Researcher: The target is NADH-quinone oxidoreductase subunit C from Parachlamydiales, possibly just one domain of it: MNTLPDFDEINNNHLILSLNNALLCEIRPNMRRISFEYLKDQKKILLYFFYDTPPTQDDLDYDVEGTIIAEMGAFFPDEMQIEEKSVVLPYPQRLPNSGTGVYRRYEPPLPEDMVK

The starting design is a 65-residue minibinder: MRYEDAEQLVKEVIKNMPDEKKRAQNTEALEKFEVVVEKMIKSGRKSDDTLRDKMLSVLLFILLN

Predicted structure:
Amino acid sequence: MNTLPDFDEINNNHLILSLNNALLCEIRPNMRRISFEYLKDQKKILLYFFYDTPPTQDDLDYDVEGTIIAEMGAFFPDEMQIEEKSVVLPYPQRLPNSGTGVYRRYEPPLPEDMVK
Amino acid sequence: MRYEDAEQLVKEVIKNMPDEKKRAQNTEALEKFEVVVEKMIKSGRKSDDTLRDKMLSVLLFILLN
């Protein structure tokens, strides 16, 4: 019998902690934002990686996105689909606020964001 | 501490959990995570320090959930 949490038991804390565990030592300097979206009815987690410069094929295949998905999968039922999406948005293009953010790179404030 | 020491610590914490359901859930998660770790070891791309830190993060996951 599968003893991992049922899909109705999976909450944002479970998702955030499993993703943070997977991200240890995997974040690259050109990653600006990492966020996720849990689509419970589809049994799917969407991971978004927002890059300052295009990721290399190694970034996509071996060291980051592939490893992160495998590590997260340990904490979910086998039926959970974990899908990654990579978006190139060079600084100073604005990052979206969608999804639940788990990582945001330090970036200098934009002139319009400066206070007083 | 080395990865193997962290791995043993996680196993001992799970073994001593009073809640049977959580004990079973965490045992399955650890087993699946160890399969991923075996692949990382075979790849040669992750240091013992990296694997240790990831295993201690699993411990944190277990204690907070």

Where do they meet?

Modeller: Binder helix 2 runs from the target's Thr3 and Leu4 to its Ala70, Glu71, Ala74 and Phe75. Helix 3 covers target His14, Leu17, Asn21 and Leu24, and the loop between the helices faces Glu26 and Tyr62. Nothing here is measured; structures and outcomes alike are computed. Each step edits the template, meaning the best binder so far.

Researcher: Binder Phe61, in helix 3, rests against target His14, Leu17, Ser18 and Phe75. Is Phe61→Tyr an upgrade or a downgrade?

Modeller: A large predicted upgrade, and it becomes the template. Tyr61 has the same neighbours, while binder Phe33 gains target Ala74 and binder Asn65 reaches Asn13 and His14. A hydroxyl may suit this partly polar patch, though no new hydrogen bond explains the gain.

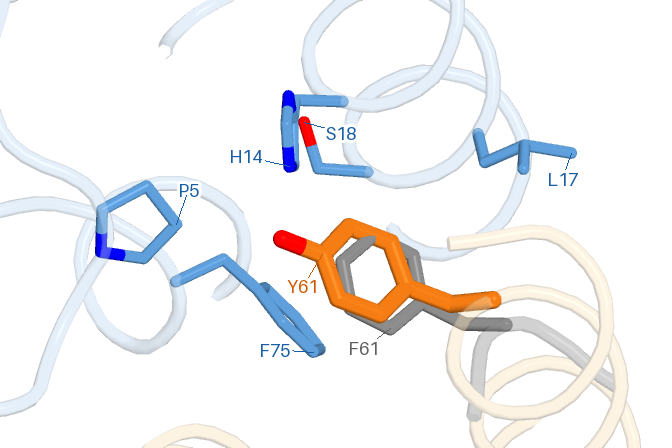
Phe61→Tyr, with the old side chain gray, the new one orange, and target residues including His14, Leu17 and Phe75 blue. Dashes in these pictures mark polar contacts in a single prediction; a bond that most other predictions lack is treated as absent in the text.

Researcher: Binder Phe33, in helix 2, touches target Glu71, Ala74 and Phe75. Lys54, in helix 3, forms salt bridges with Glu26 and Glu71, lies against Leu24, and hydrogen-bonds to the Ala22 and Leu24 backbones. Should Phe33→Asn/Lys54→Met go into affinity maturation?

Modeller: Optional; predicted binding hardly moves, and the template stays. Asn33 keeps only target Phe75. Met54 still covers Leu24, and its backbone bonds to Asn21. That packing, plus a new bridge from binder Lys46 to Glu71, may offset the losses.

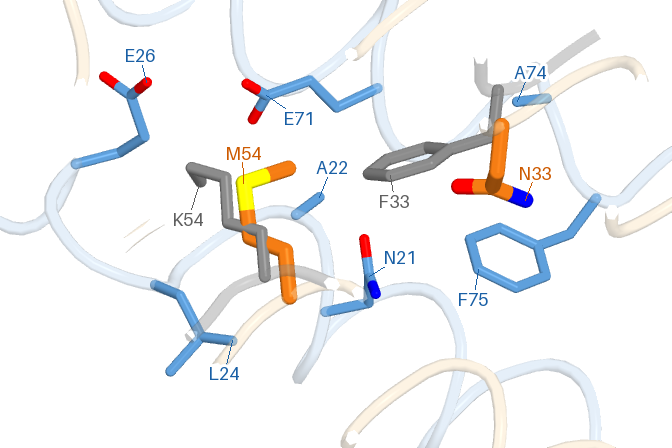
Phe33→Asn/Lys54→Met beside target Leu24, Glu26, Glu71 and Phe75.

Researcher: Binder Arg45, in the loop, leans on target Tyr62, and binder Tyr61 meets His14, Leu17, Ser18 and Phe75. Does Arg45→Lys/Tyr61→Lys leave binding unchanged?

Modeller: No, predicted binding falls sharply. Lys45 retains target Tyr62, but Lys61 loses His14, and binder Asn65 leaves Asn13 and His14. Putting a charge beside Leu17 and Phe75 is a plausible cost, though neither edit is isolated.

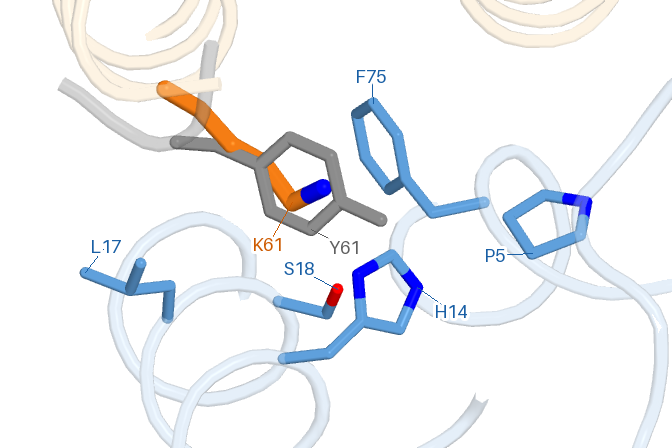
Tyr61→Lys beside target His14, Leu17, Ser18 and Phe75.

Researcher: Binder Lys32, in helix 2, lies along target Leu4 and Ala74, bonds to the Gly73 and Phe76 backbones, and pairs with Asp78. Label Lys32→Ile as gain, loss or neutral.

Modeller: A large predicted loss. Ile32 holds only target Ala74, and binder Phe33 slips off Glu71. The site probably needs a long side chain with a charged, hydrogen-donating tip.

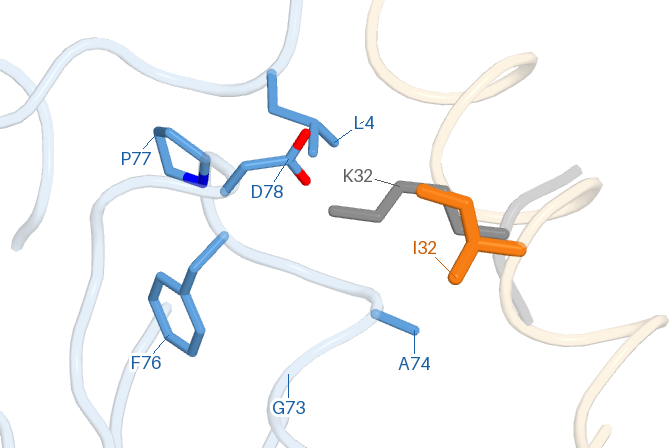
Lys32→Ile beside target Leu4, Ala74, Phe76 and Asp78.

Researcher: Binder Lys54 ties together target Ala22, Leu24, Glu26 and Glu71. Give me a call on Lys54→Ser: keep, cut or indifferent?

Modeller: Cut; modelled binding worsens. Ser54 makes just one bond, from its backbone to target Asn21. Binder Lys46 again picks up Glu71, while Phe33 loses it. Unlike methionine, serine gives up the Leu24 packing as well as the charge, which may explain the difference.

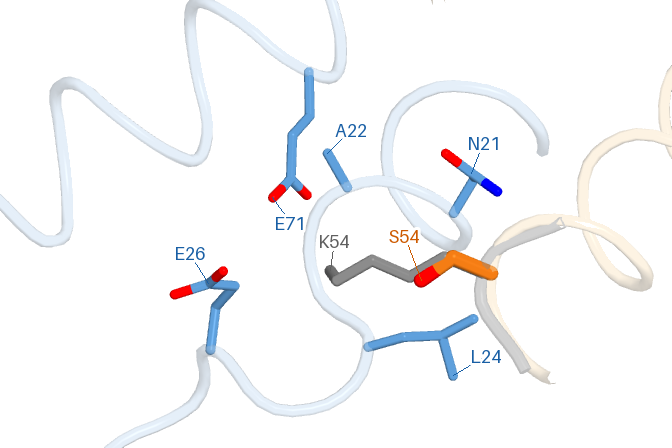
Lys54→Ser beside target Asn21, Leu24, Glu26 and Glu71.

Researcher: Binder Phe33 sits on target Glu71, Ala74 and Phe75, while loop residue Lys46 pairs with Glu26 and bonds to Tyr62. Does Phe33→Tyr/Lys46→Tyr gain or lose affinity?

Modeller: It gains predicted affinity and becomes the template. Tyr33 preserves the packing and adds hydrogen bonds to target Asn21 and Glu71. Tyr46 lies against Glu26 and bonds to it. Either ring could help by combining packing with a polar tip.

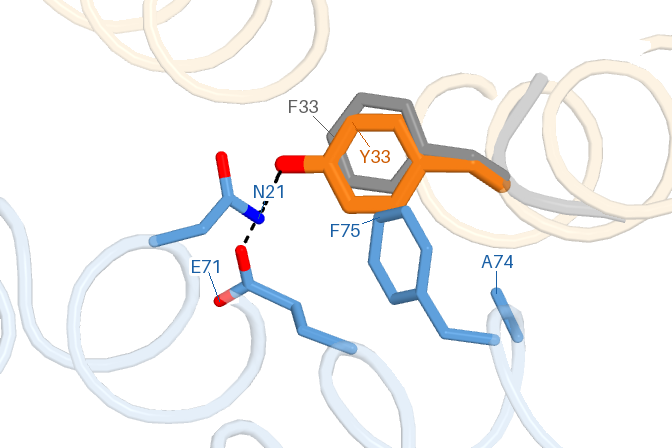
Phe33→Tyr beside target Asn21, Glu71, Ala74 and Phe75.

Researcher: Binder Tyr33 now has those bonds, and Met40, further along helix 2, touches target Glu71. Is Tyr33→His/Met40→Ala an upgrade or a downgrade?

Modeller: A predicted upgrade, so both edits enter the template. His33 only grazes target Asn21, Ala74 and Phe75, and Ala40 has no lasting contact. However, binder Arg45 gains Thr67 and a bridge to Glu26, and binder Tyr46 reaches Cys25. Smaller side chains may let the loop settle, but other contacts disappear, so the explanation is uncertain.

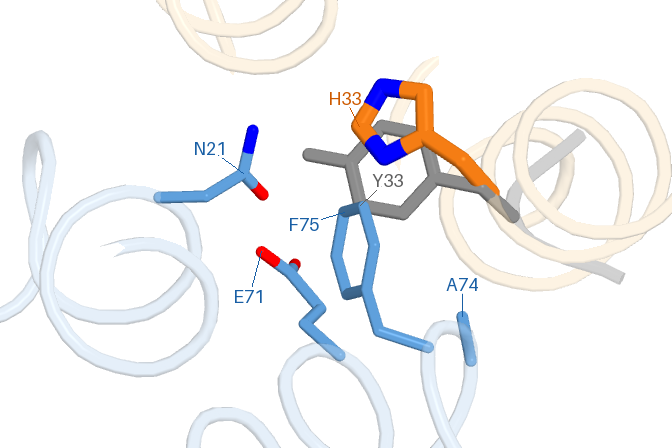
Tyr33→His beside target Asn21, Glu71, Ala74 and Phe75.

Researcher: In this template, binder Lys54 bonds to the backbones of target Asn21, Ala22 and Leu24 and pairs with Glu71. Should Lys54→Glu go forward?

Modeller: No; it is predicted to undermine binding severely. Glu54 still touches target Leu24, but brings negative charge close to Glu26 and Glu71, and binder Arg45 loses Glu26 and Thr67. Repulsion is the likely cause.

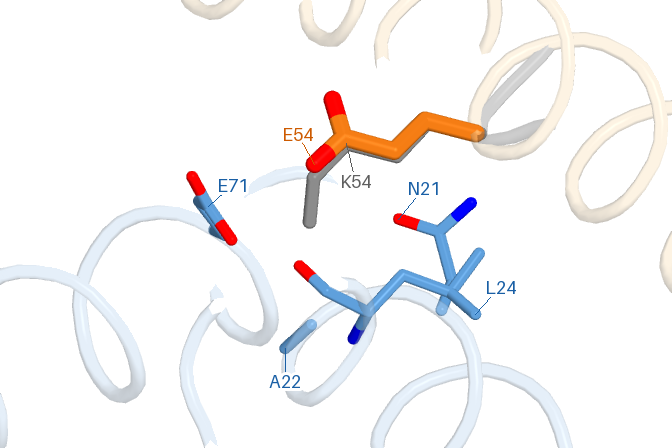
Lys54→Glu beside target Asn21, Ala22, Leu24 and Glu71.

Researcher: Binder Ala29, in helix 2, brushes target Leu4, Ala74 and Phe75, while Lys32 holds Leu4, Ala74, Phe76 and Asp78. Does Ala29→Lys/Lys32→Met leave binding unchanged?

Modeller: No, computed binding drops steeply. Lys29 skims target Phe75, Met32 keeps only Ala74, and binder Lys21 loses its bridge to Glu9. As with isoleucine, the missing charged tip at 32 is a suspect, though Lys29 may contribute.

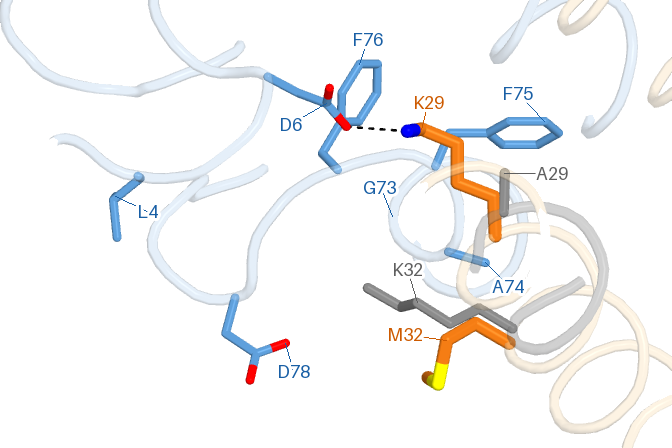
Ala29→Lys/Lys32→Met beside target Leu4, Ala74, Phe75 and Asp78.

Researcher: Binder Ala29 has those same light contacts. Arg45 pairs with target Glu26, bonds to the Tyr62 backbone and touches Thr67, near the like-charged Arg28. Is Ala29→Glu/Arg45→Lys a gain, a loss or neutral?

Modeller: A predicted loss. Glu29 settles against target Leu4 and Phe75, and Lys45 merely touches Tyr62. Losing arginine's polar network could hurt, as could placing an acid against hydrophobic residues.

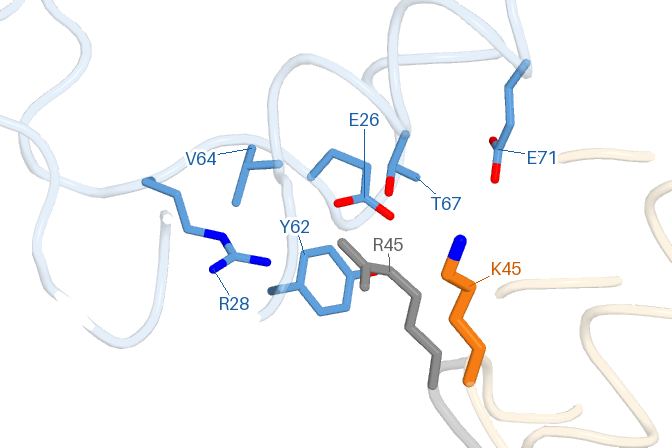
Arg45→Lys beside target Glu26, Arg28, Tyr62 and Thr67.

Researcher: Binder Val58, in helix 3, contacts target Phe75. Keep, cut or indifferent on Val58→Thr?

Modeller: Cut; expected binding weakens. Thr58 trades target Phe75 for a hydrogen bond to Asn21, and binder His33 engages both. Since threonine and valine are similar in size, the position seems to prefer nonpolar contact.

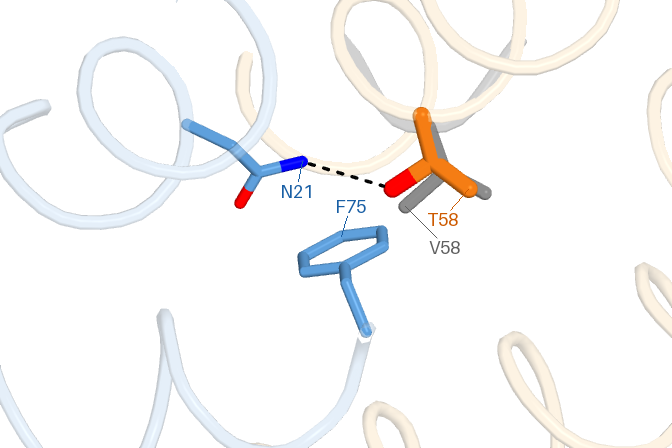
Val58→Thr beside target Asn21 and Phe75.

Researcher: Binder His33 lightly meets target Asn21, Ala74 and Phe75, and Ser57, in helix 3, bonds to Asn21. Tell me whether His33→Tyr/Ser57→Gly gains or loses affinity.

Modeller: Neither; predicted affinity is about level, and the template stands. Tyr33 bonds to target Asn21 and covers Glu71, Ala74 and Phe75, while Gly57 scarcely reaches Asn21. The edits may cancel, or each may matter little.

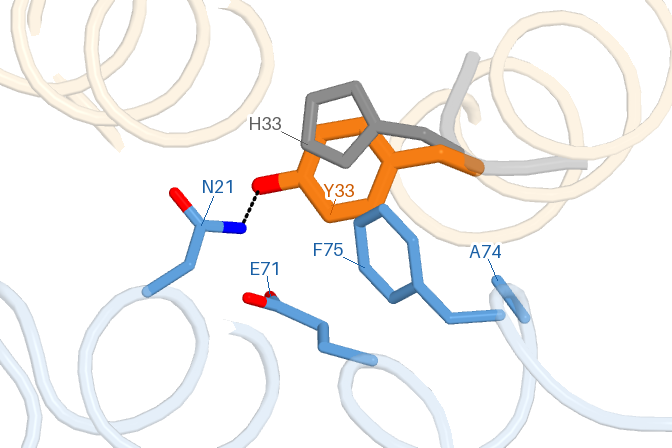
His33→Tyr beside target Asn21, Glu71, Ala74 and Phe75.

Researcher: Binder Thr27, in helix 2, has no stable target contact. Tyr46 lies against target Cys25, Glu26 and Glu71, bonding to both acids. Is Thr27→Gln/Tyr46→Arg an upgrade or a downgrade?

Modeller: A large predicted downgrade. Gln27 stays off the interface. Arg46 forms a bridge to target Glu26 but lacks the ring's packing, and binder Arg45 loses Glu26 and Thr67. The adjacent arginines may compete, although an effect of Gln27 cannot be excluded.

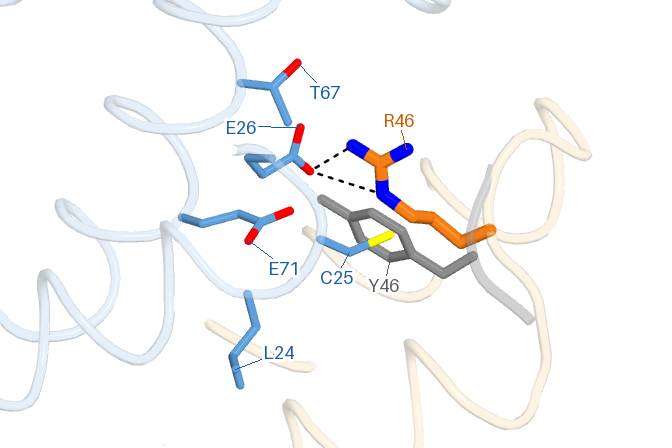
Tyr46→Arg beside target Cys25, Glu26 and Glu71.

Researcher: Binder Tyr61 now rests on target His14, Leu17 and Phe75. Does Tyr61→Leu belong in the maturation round?

Modeller: No; it lowers predicted binding. Leu61 touches target Leu17, Ser18 and Phe75 but misses His14, as lysine does, and binder Arg45 exchanges Glu26 for Asp58. An aromatic ring probably spans this patch better.

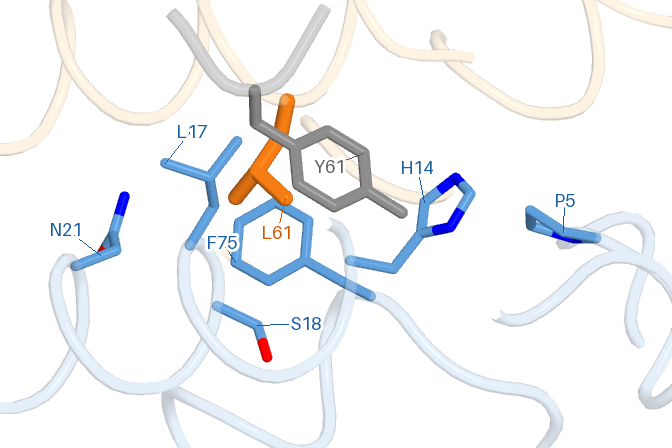
Tyr61→Leu beside target His14, Leu17, Ser18 and Phe75.

Researcher: Binder Lys32 links target Leu4, Ala74, Phe76 and Asp78, and Ser57 bonds to Asn21. Does Lys32→Arg/Ser57→Gly leave binding unchanged?

Modeller: Yes, roughly unchanged in the prediction, so the template stays. Arg32 retains the packing and the Asp78 bridge, and bonds to the target backbone at Gly73, Ala74 and Phe76. Gly57 gives up the Asn21 bond. Arginine apparently supplies the reach and charge that isoleucine and methionine cannot.

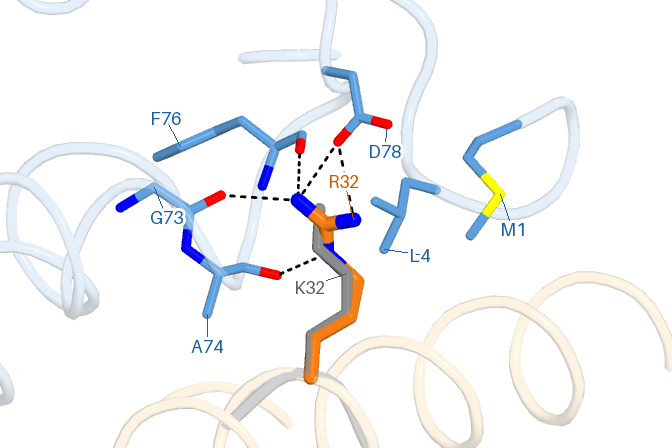
Lys32→Arg beside target Gly73, Ala74, Phe76 and Asp78.

Researcher: Binder Arg45 engages target Glu26, Tyr62 and Thr67, and Tyr46 covers Cys25, Glu26 and Glu71. How would you label Arg45→Tyr/Tyr46→Arg: gain, loss or neutral?

Modeller: A loss in modelled binding. Tyr45 touches only target Tyr62, while Arg46 bonds to Tyr62 and bridges to both acids. Salt bridges alone seem unable to replace the original arrangement of charge and ring.

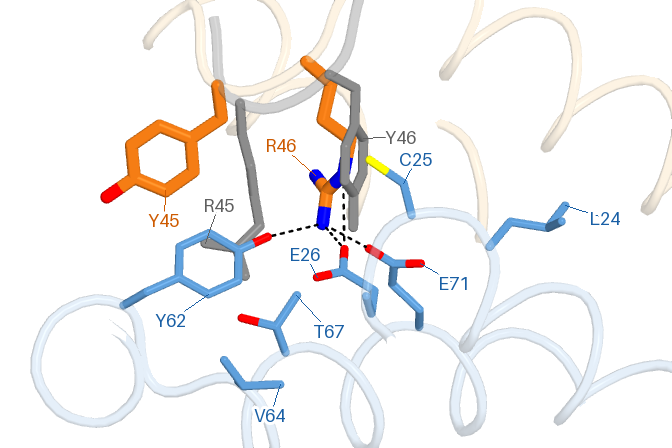
Arg45→Tyr/Tyr46→Arg beside target Cys25, Glu26, Tyr62 and Glu71.

Researcher: Binder Ala29 only just reaches target Leu4, Ala74 and Phe75. What is your call on Ala29→Ile?

Modeller: Indifferent; predicted binding is flat, and alanine stays. Ile29 fits against target Leu4 and Phe75, but binder Glu28 loses its bond to the Leu4 backbone, perhaps cancelling the benefit.

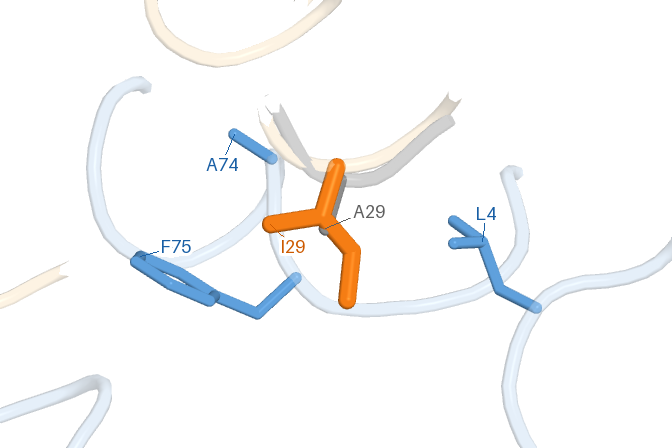
Ala29→Ile beside target Leu4, Ala74 and Phe75.

Researcher: Binder Glu28, in helix 2, touches target Asn2 and bonds to the Thr3 and Leu4 backbones. Leu64, in helix 3, meets Leu17. Does Glu28→Gln/Leu64→Pro gain or lose affinity?

Modeller: It loses much of its predicted affinity. Gln28 just brushes target Thr3, Pro64 leaves Leu17, and binder Tyr46 loses Glu71. An amide may hold the target backbone less well than a carboxylate, and proline may distort the helix end; their shares cannot be separated.

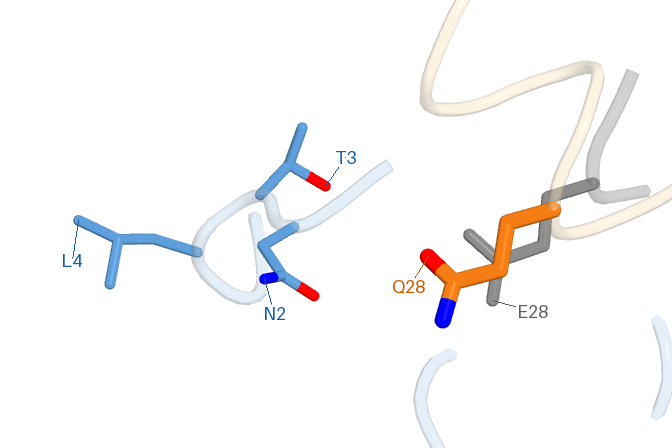
Glu28→Gln beside target Asn2, Thr3 and Leu4.

Researcher: Which design ranks highest overall?

Modeller: The template carrying Phe33→His/Met40→Ala/Lys46→Tyr/Phe61→Tyr. It ranks far above the start, with a confidently predicted interface: MRYEDAEQLVKEVIKNMPDEKKRAQNTEALEKHEVVVEKAIKSGRYSDDTLRDKMLSVLLYILLN

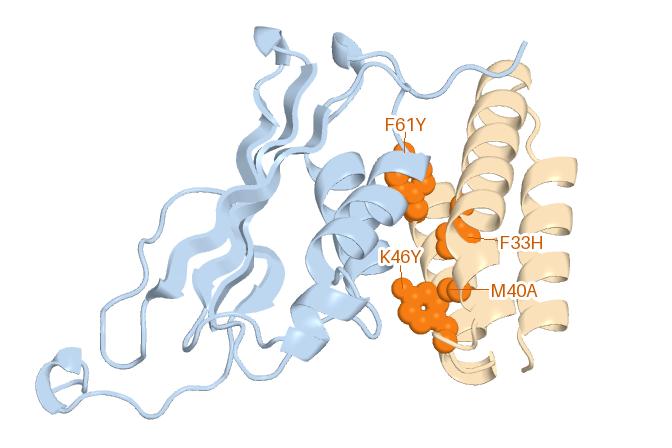
The final complex, with the target pale blue, the binder pale orange, and side chains that differ from the start as orange spheres.

Researcher: What does this target want from a binder?

Modeller: The predictions favor long, positive side chains facing its acids: Lys or Arg at binder position 32 for target Asp78, Arg45 for Glu26, and Lys54 for Glu71. Each also bonds to target backbone, although Met54 is tolerated in one paired edit. They favor binder Tyr61 across His14, Leu17 and Phe75, and nonpolar Val58 against Phe75.

Paired edits suggest keeping binder Tyr46 over Cys25 and Glu26, Glu28 at the target's N-terminal backbone, and Leu64 on Leu17. Binder positions 33 and 57 look more forgiving, 29 accepts Ala or Ile, and small Ala40 does well alongside His33.

The predictions argue against uncharged hydrophobic residues at binder position 32, an acid or serine at 54, threonine at 58 and loss of the ring at 61. With less certainty, they also disfavor arginine at 46 and proline at 64.